# Substitutions in a nanobody against the YidE RCK domain

The target is the RCK C-terminal domain of the putative transport protein YidE from Escherichia coli O8.

Target sequence: DTSLSTKGTDLRVERVVVTNENVLGKRIRDLHFKERYDVVISRLNRAGVELVASGDISLQFGDILNLVGRPSAIDAVANVLGN

Starting nanobody, numbered sequentially along the chain: EVQLVESGGGLVQPGGSLTLSCAASGFTNSDGAMAWYRQAPGKKRELVAGIFNGGGPFYMDSVKGRFTISRDNAKNSVYLQMNSLRAEDTAVYYCAALYLTRGLKFYWGQGTLVTVSS

Computed backbone of the complex, before any changes:
């Protein structure tokens, strides 16, 4: 379990699958998740293969992202990535 | 428990058509999306087409214009109409269910073999 407290050091890691057509083909750096939400993508899995979550990677349907951040920020990013 | 059952695979000549079906149980339309993937011998599994909750269908470039994905929400089923089949379409086709709720799960069917050969 990766849950943390909700205060200033309260970081969680959540896995979210990319299912929103509006983000397909966009590079991770162009989504500005760190700047806008203080959320970092720590891992990316594509069809069973672990990829480096670099800013140059363009999102594909079904990508599984490990998001690190505060719970409310992760929820906001999850809505952007899919529903 | 989510279960996915594919059907419709078989042997077809180049230029031919097949319709693949996938019936899902234990998965609701409001929780995610459904997709078709395929795996040719010696190759990695790849996305073919998907259909989003709240969005329209999308296709990888290799199949765009030839394949059509559709979804019957009442039957919790997804279909893949494959036209103008080519030898490179030969693969095991997998239905997948993807959802974002807690305990994120990526569910696969057993696959259905499509062979395109003269």
């Amino acid at each position: 379990d990766t849950s943390l407290s909700t205060k200033g050091t309260d970081l969680r890691v959540e896995r979210v699958v990319v299912t929103n057509e509006n983000v397909l083909g966009k590079r991770i750096r162009d989504l500005h998740f760190k700047e806008r939400y203080d959320v970092v993508i720590s891992r990316l899995n594509r069809a069973g293969v672990e990829l480096v979550a670099s800013g140059d990677i363009s999102l594909q349907f079904g990508d599984i992202l490990n998001l690190v951040g505060r719970p409310s920020a992760i929820d906001a990013v999850a809505n952007v990535l899919g529903n | 428990e989510v279960q996915l059952v594919e059907s419709g695979g078989g042997l077809v000549q180049p230029g031919g058509s097949l319709t693949l079906s996938c019936a899902a149980s234990g998965f609701t339309n409001s929780d995610g999306a459904m997709a078709w993937y395929r795996q040719a011998p010696g190759k990695k599994r790849e996305l073919v087409a998907g259909i989003f909750n709240g969005g329209g269908p999308f296709y990888m470039d290799s199949v765009k214009g030839r394949f059509t994905i559709s979804r019957d929400n009442a039957k919790n089923s997804v279909y893949l109409q494959m036209n103008s089949l080519r030898a490179e379409d030969t693969a095991v086709y997998y239905c997948a269910a993807l959802y974002l709720t807690r305990g994120l799960k990526f569910y696969w069917g057993q696959g259905t073999l499509v062979t395109v050969s003269s």

All structures and effects on binding described here are computed predictions, not laboratory measurements.

## F58H

The binder's F58, in CDR2, rests against target L24 and F61. Is F58H predicted to be beneficial, detrimental or neutral?

Beneficial, and this mutant becomes the parent, the design on which further substitutions are made. H58 keeps both partners, so a smaller, more polar ring seems to suit the site. Elsewhere, binder L104 gains a backbone hydrogen bond to target R15, and binder F106 and W108 reach target A47. Binder R102 no longer lies near the like-charged target R12, while binder A33 and F52 lose target T19 and N20, respectively. The benefit may come from this wider resettling.

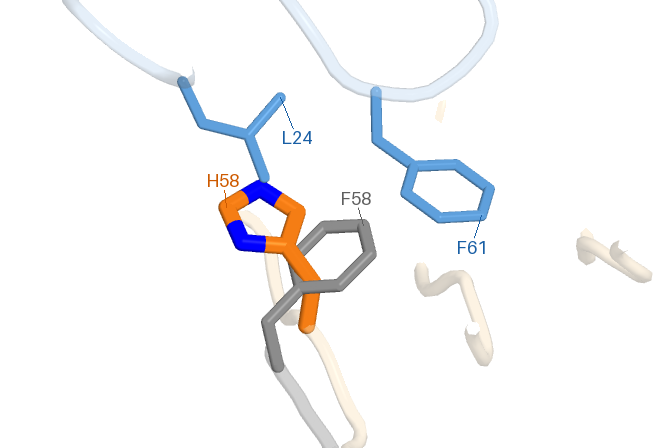
F58H beside target L24 and F61, with the old side chain gray, the new one orange and target residues blue. Dashes in these pictures mark polar contacts in a single prediction; a bond that most other predictions lack is treated as absent in the text.

## L98Y

In CDR3, the binder's L98 contacts target V17 and G62. With L98Y, is the binder expected to become less sticky toward the target?

No, it is predicted to be about equally sticky, and the parent keeps L98. The tyrosine holds both contacts, adds target I64 and hydrogen-bonds to the backbone of target G62. However, binder F106 loses target A47, which may offset these gains.

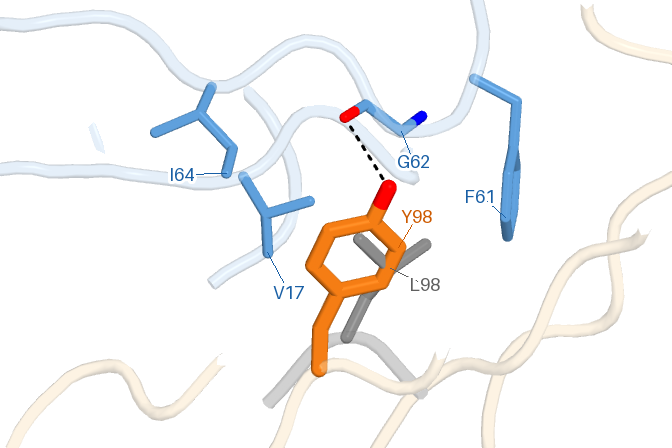
L98Y with target V17, F61, G62 and I64.

## A35W

The binder's A35, in CDR1, only grazes target F61. Would the A35W mutant be predicted to bind less well than the parent?

Yes, far less well, so A35 stays. The mutant cannot be placed reliably on the target, leaving its contacts unknown. Tryptophan's double ring probably needs more room than exists beside target F61.

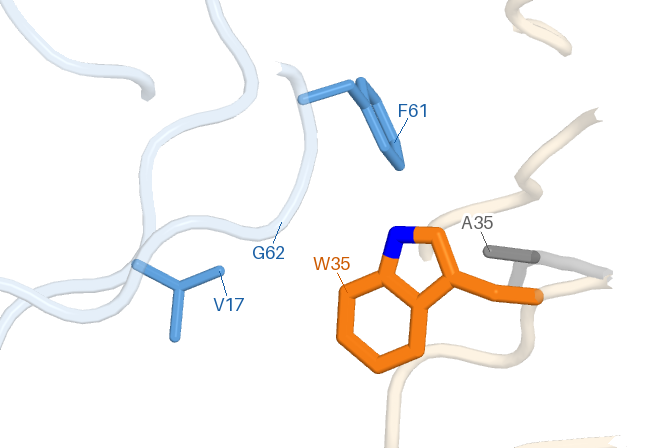
A35W with target V17, F61 and G62.

## T101Q

The binder's T101 lies in CDR3 but has no consistent contact with the target. Would T101Q disrupt binding?

No, predicted binding looks undisturbed, and the parent is unchanged. Glutamine finds no lasting partner either, so exchanging these polar side chains probably matters little to the interface.

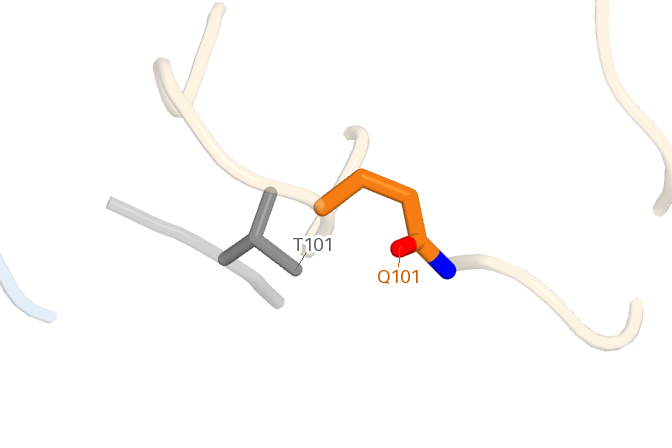
T101Q, with the old binder laid onto the new pose and no target residue near enough to draw.

## G50E

The binder's G50, in CDR2, makes only marginal contact with target F61. Which label fits the predicted effect of G50E: beneficial, detrimental or neutral?

Strongly detrimental, and G50 is retained. No dependable bound arrangement emerges. A likely reason is that glutamate adds bulk where there is no side chain in the parent, while also bringing a charge next to a nonpolar ring.

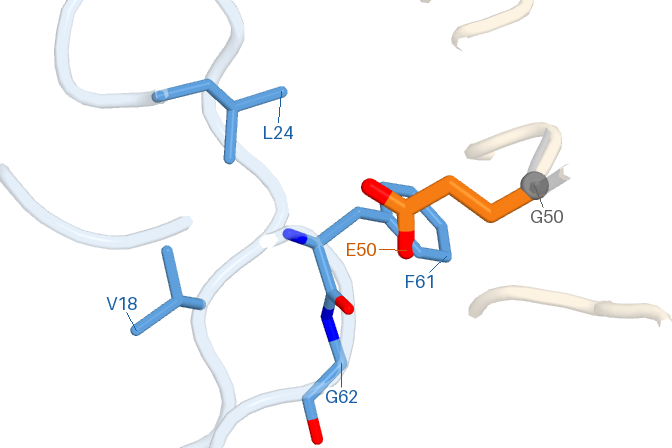
G50E laid onto the earlier design's pose, with target V18, L24, F61 and G62.

## G50F

G50F puts an aromatic ring on the same binder glycine at the edge of target F61. Does the binder become less sticky?

Yes, it is predicted to be far less sticky, and glycine stays. Its position on the target is again uncertain. Since a charged and a nonpolar side chain both fare badly, the shared problem is probably lack of space, or a backbone shape that needs glycine.

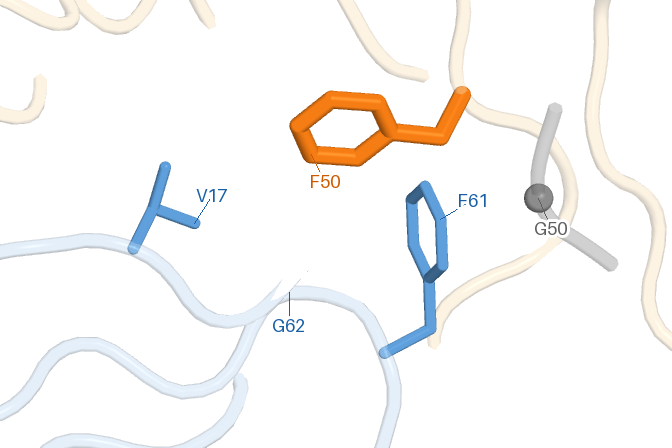
G50F with target V17, F61 and G62.

## H58I

The binder's H58 lies against target L24 and F61, and H58I trades its ring for a branched hydrocarbon. Would this mutant bind less well than the parent?

Yes, predicted binding is far weaker, so H58 remains. The modelled complex is too uncertain to read contacts from. Both histidine and phenylalanine are accommodated here, suggesting that a flat ring matters more than hydrophobicity alone.

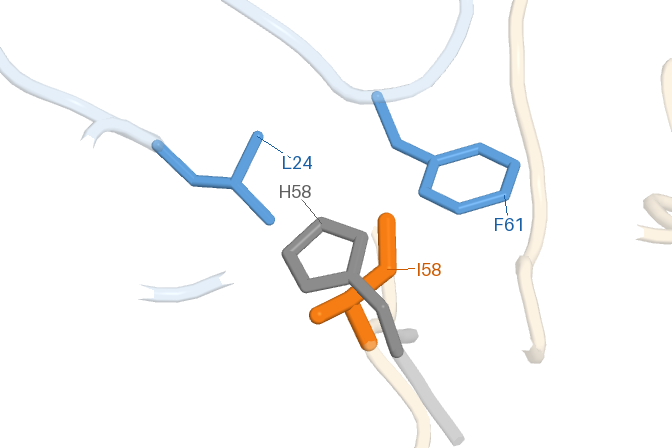
H58I with target L24 and F61.

## Y99V

The binder's Y99, in CDR3, has no stable partner on the target. Would Y99V disrupt binding?

Yes, modelled binding weakens, and the parent keeps Y99. Valine also makes no regular contact, but binder L47 and M60 both lose touch with target Q60. The tyrosine may support the shape of CDR3 and so affect how the whole nanobody sits.

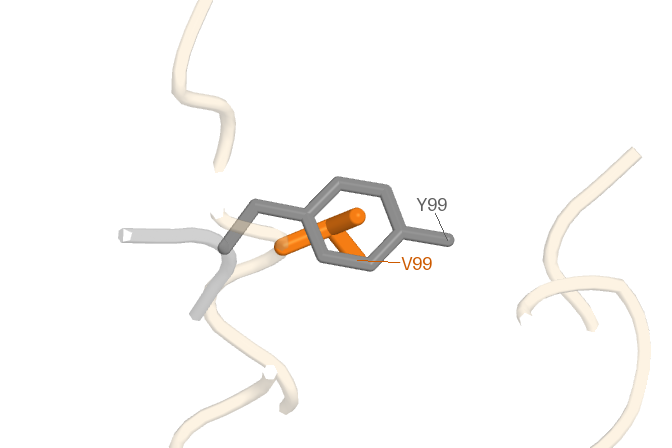
Y99V, with the old binder laid onto the new pose and no target residue near enough to draw.

## H58L

H58L places leucine where the binder's histidine meets target L24 and F61. Is the expected effect beneficial, detrimental or neutral?

Detrimental by a large margin, so H58 is kept. The prediction settles on no trustworthy complex. Leucine branches farther from the backbone than isoleucine yet also does poorly, which strengthens the inference that this site prefers a ring.

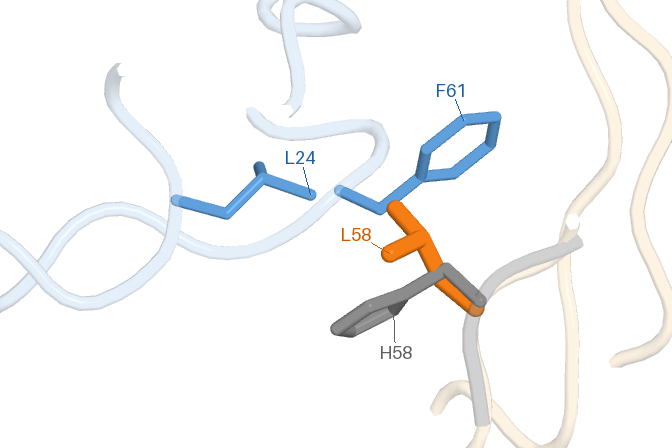
H58L laid onto the earlier design's pose, with target L24 and F61.

## L100Q

The binder's L100, in CDR3, leans on target V17. With L100Q, does the binder lose stickiness?

No, its predicted grip is about the same, and the parent stands. Glutamine still reaches target V17, although binder L104 loses target V16. The site may be open enough for glutamine's methylene groups to make the contact while its amide stays in water.

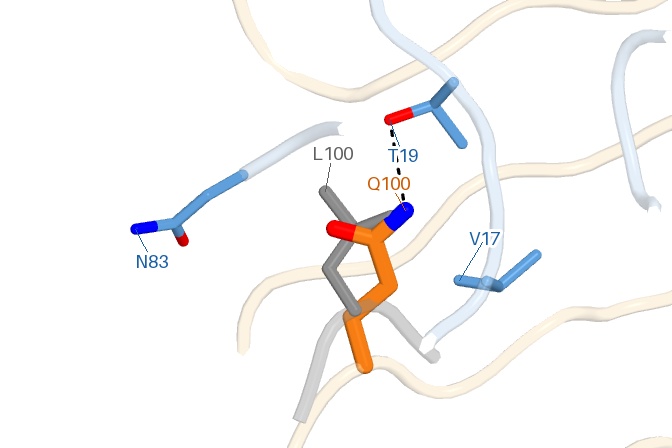
L100Q with target V17, T19 and N83.

## L100V

L100V shortens the same binder side chain next to target V17 and keeps it nonpolar. Would this mutant bind less well than the parent?

No, it is expected to bind about as well, and L100 stays. Valine preserves the contact. Leucine, glutamine and valine all serve, so the position appears undemanding about length and polarity.

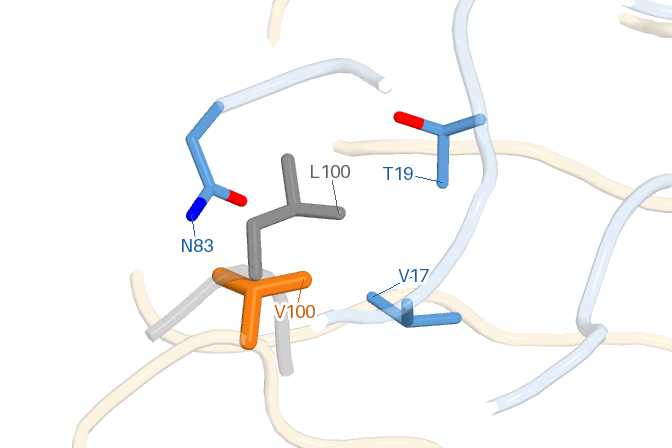
L100V with target V17, T19 and N83.

## F52M

In the parent, CDR2 residue F52 touches target T19 and F61. Would F52M disrupt binding?

No, computed binding is essentially unchanged, and the substitution is not carried forward. The flexible methionine keeps target T19 but gives up target F61. This suggests that an aromatic ring is dispensable at binder position 52.

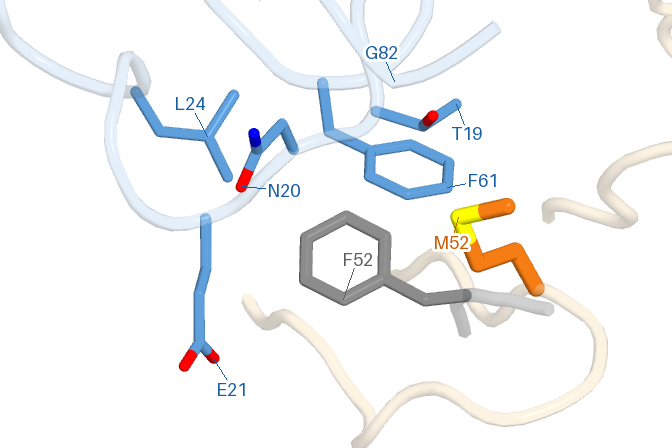
F52M with target T19, N20, E21, L24, F61 and G82.

## I51T

The binder's I51, in CDR2, just brushes target F61. Should I51T be called beneficial, detrimental or neutral for predicted binding?

Detrimental, so I51 remains. Threonine brushes the same ring, while binder M60 loses target Q60. These small changes do not clearly explain the result. Isoleucine here often faces the nanobody core, so a polar replacement might unsettle CDR2.

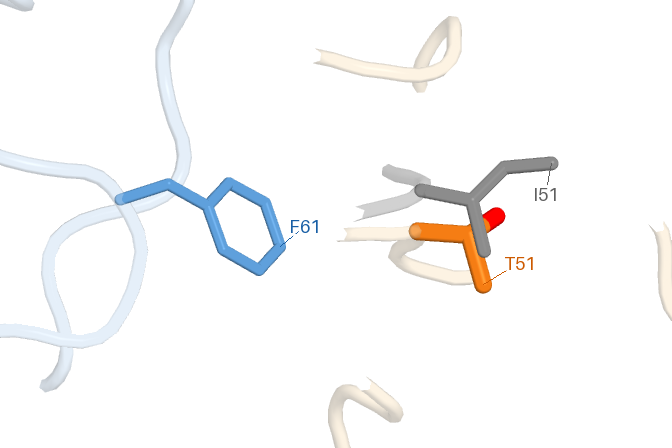
I51T with target F61.

## A35L

A35L enlarges the binder's CDR1 alanine, which scarcely reaches target F61. Does the binder become less sticky?

No, it is modelled as about equally sticky, and the parent keeps A35. Leucine makes fuller contact with target F61, while binder M60 loses target Q60. Taken with A35W, this suggests room for a medium side chain but little reward for filling it.

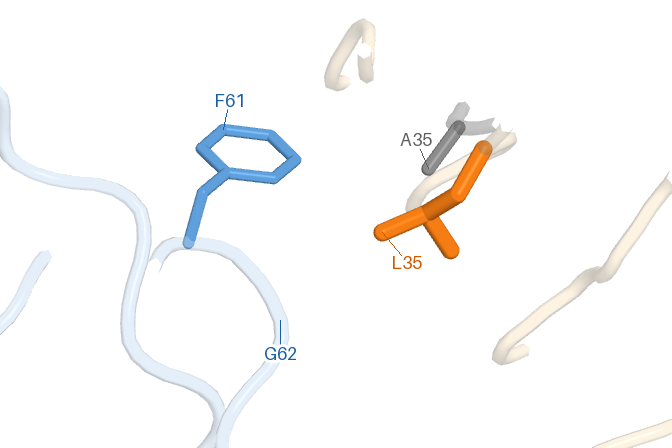
A35L with target F61 and G62.

## G103E and L104V

This mutant combines G103E and L104V in CDR3. The binder's G103 lightly touches target R15, while its L104 makes a backbone hydrogen bond to that arginine and contacts target V16, V17 and I64. Would the mutant bind less well than the parent?

No, it is predicted to bind far better, and it becomes the parent. Binder V104 keeps the hydrogen bond and now nestles against target R15 and I64, while binder E103 has no persistent contact. Valine favors an extended backbone and may steady the link to the target strand. Glutamate could help through loop shape or loose attraction to target R15. Neither is tested alone, so the credit cannot be assigned.

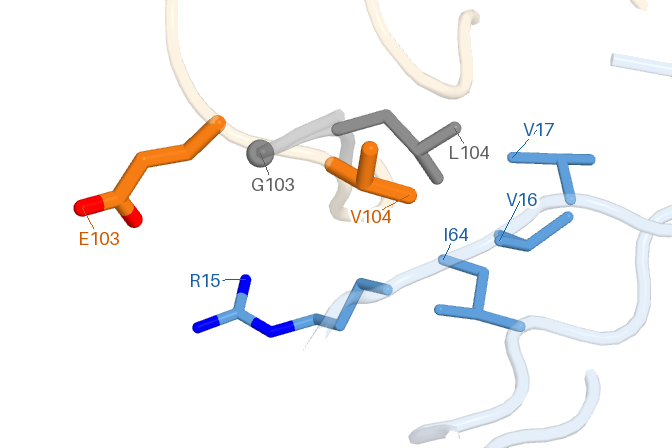
L104V and G103E with target R15, V16, V17 and I64.

## L98D and E103P

The binder's L98 now sits against target V17, G62 and I64, while its E103 has no fixed partner. Would L98D together with E103P disrupt binding?

Yes, predicted binding is severely disrupted, and neither substitution is kept. There is no reliable complex to inspect. Aspartate may bury a charge against a nonpolar patch, and proline may distort the loop beside the backbone hydrogen bond. Either or both could be responsible.

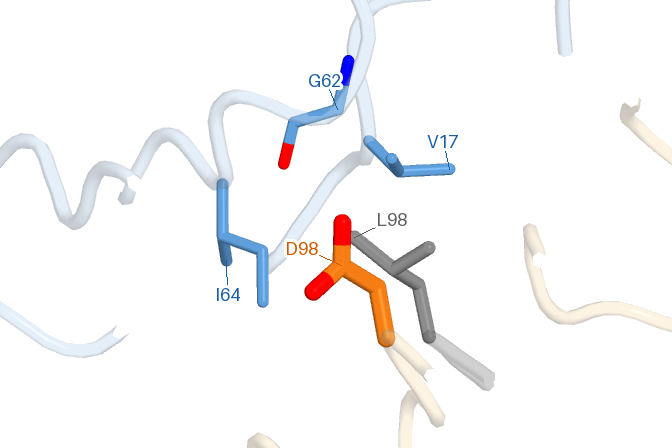
L98D with target V17, G62 and I64.

## F52V

F52V replaces the binder's ring next to target T19 and F61 with a short, branched side chain. Is the prediction beneficial, detrimental or neutral?

Beneficial, and this mutant becomes the parent. Valine retains both partners, whereas methionine keeps only target T19, so a compact shape may fit more comfortably. The contacts alone do not explain the gain. Binder L47 and M60 lose target Q60, suggesting that those contacts are dispensable and may not explain the Y99V and I51T outcomes.

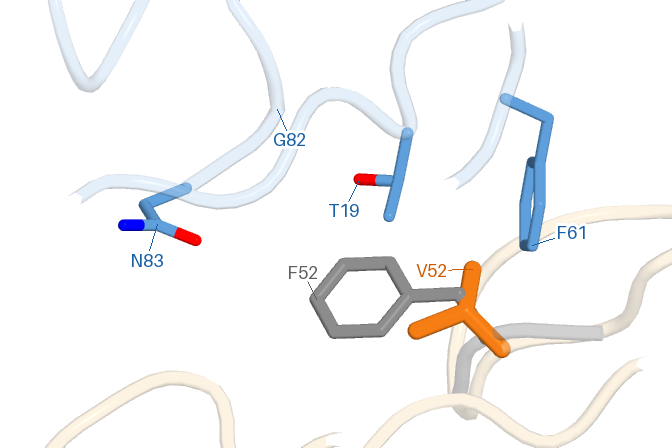
F52V with target T19, F61, G82 and N83.

## H58L and V104P

The binder's H58 contacts target L24 and F61. Its V104 lies against target R15 and I64, with a backbone hydrogen bond to that arginine. With H58L and V104P together, does the binder become less sticky?

Yes, it is predicted to be far less sticky, and the parent stands. Binder L58 keeps both partners. Binder P104 touches target R15, V17 and I64, but the hydrogen bond disappears, plausibly because proline has no backbone NH. Binder R102 gains contact with target E14 and a salt bridge to target D75, while binder R45 and F106 lose target A47 and N45, respectively. H58L alone is very damaging in an earlier parent, so the proline's share is unknown.

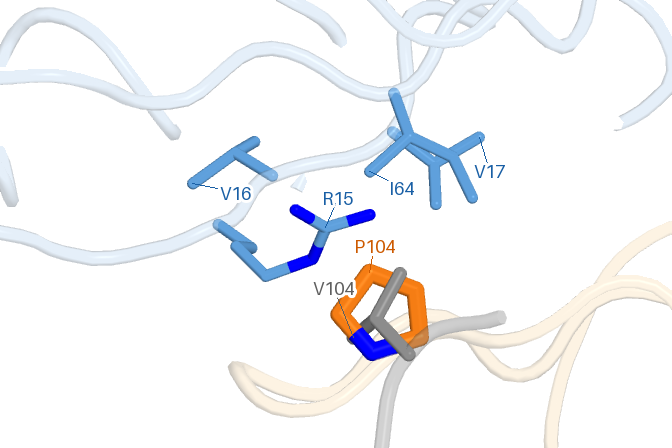
V104P with target R15, V16, V17 and I64.

## The design with F52V, F58H, G103E and L104V

The best design overall carries these substitutions. It is predicted to bind far better than the starting nanobody, and its interface is modelled with confidence.

Final sequence: EVQLVESGGGLVQPGGSLTLSCAASGFTNSDGAMAWYRQAPGKKRELVAGIVNGGGPHYMDSVKGRFTISRDNAKNSVYLQMNSLRAEDTAVYYCAALYLTREVKFYWGQGTLVTVSS

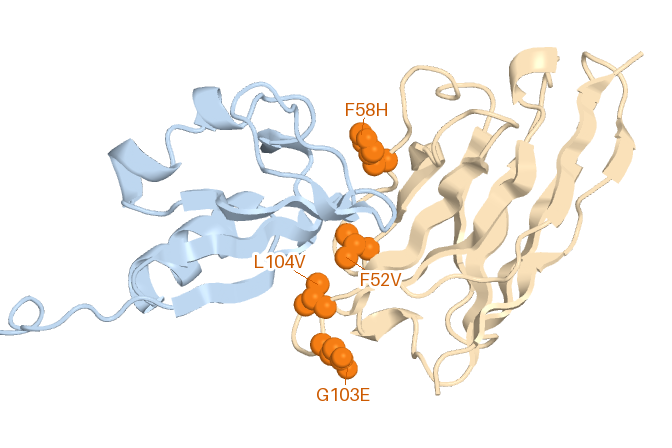
The whole final complex, with the target pale blue, the binder pale orange and side chains that differ from the start as orange spheres.

## What this target wants from a binder

Around target F61, the predictions favor a close fit from binder A33, L47, V52 and H58. Binder position 58, which also meets target L24, does best with a ring, histidine ahead of phenylalanine. Position 52, beside target T19, favors compact valine, and position 50 favors glycine.

Along the target strands, the predictions favor a largely nonpolar CDR3 face. Binder position 98 covers target V17 and I64 with leucine, or with tyrosine in an earlier parent. Binder V104, favored in combination with E103, supplies the backbone hydrogen bond to target R15. Binder Y37, R45, F106 and W108 gather around target A47, though no substitution tests them. Binder positions 100 and 101 tolerate the replacements tried.

In the binder, the predictions argue against tryptophan at 35, large side chains at 50, leucine or isoleucine at 58, and the pairing of L98D with E103P. Proline at 104 is suspect because the hydrogen bond is lost. They also favor keeping binder I51 and Y99, which hardly meet the target but may hold the binding loops in shape.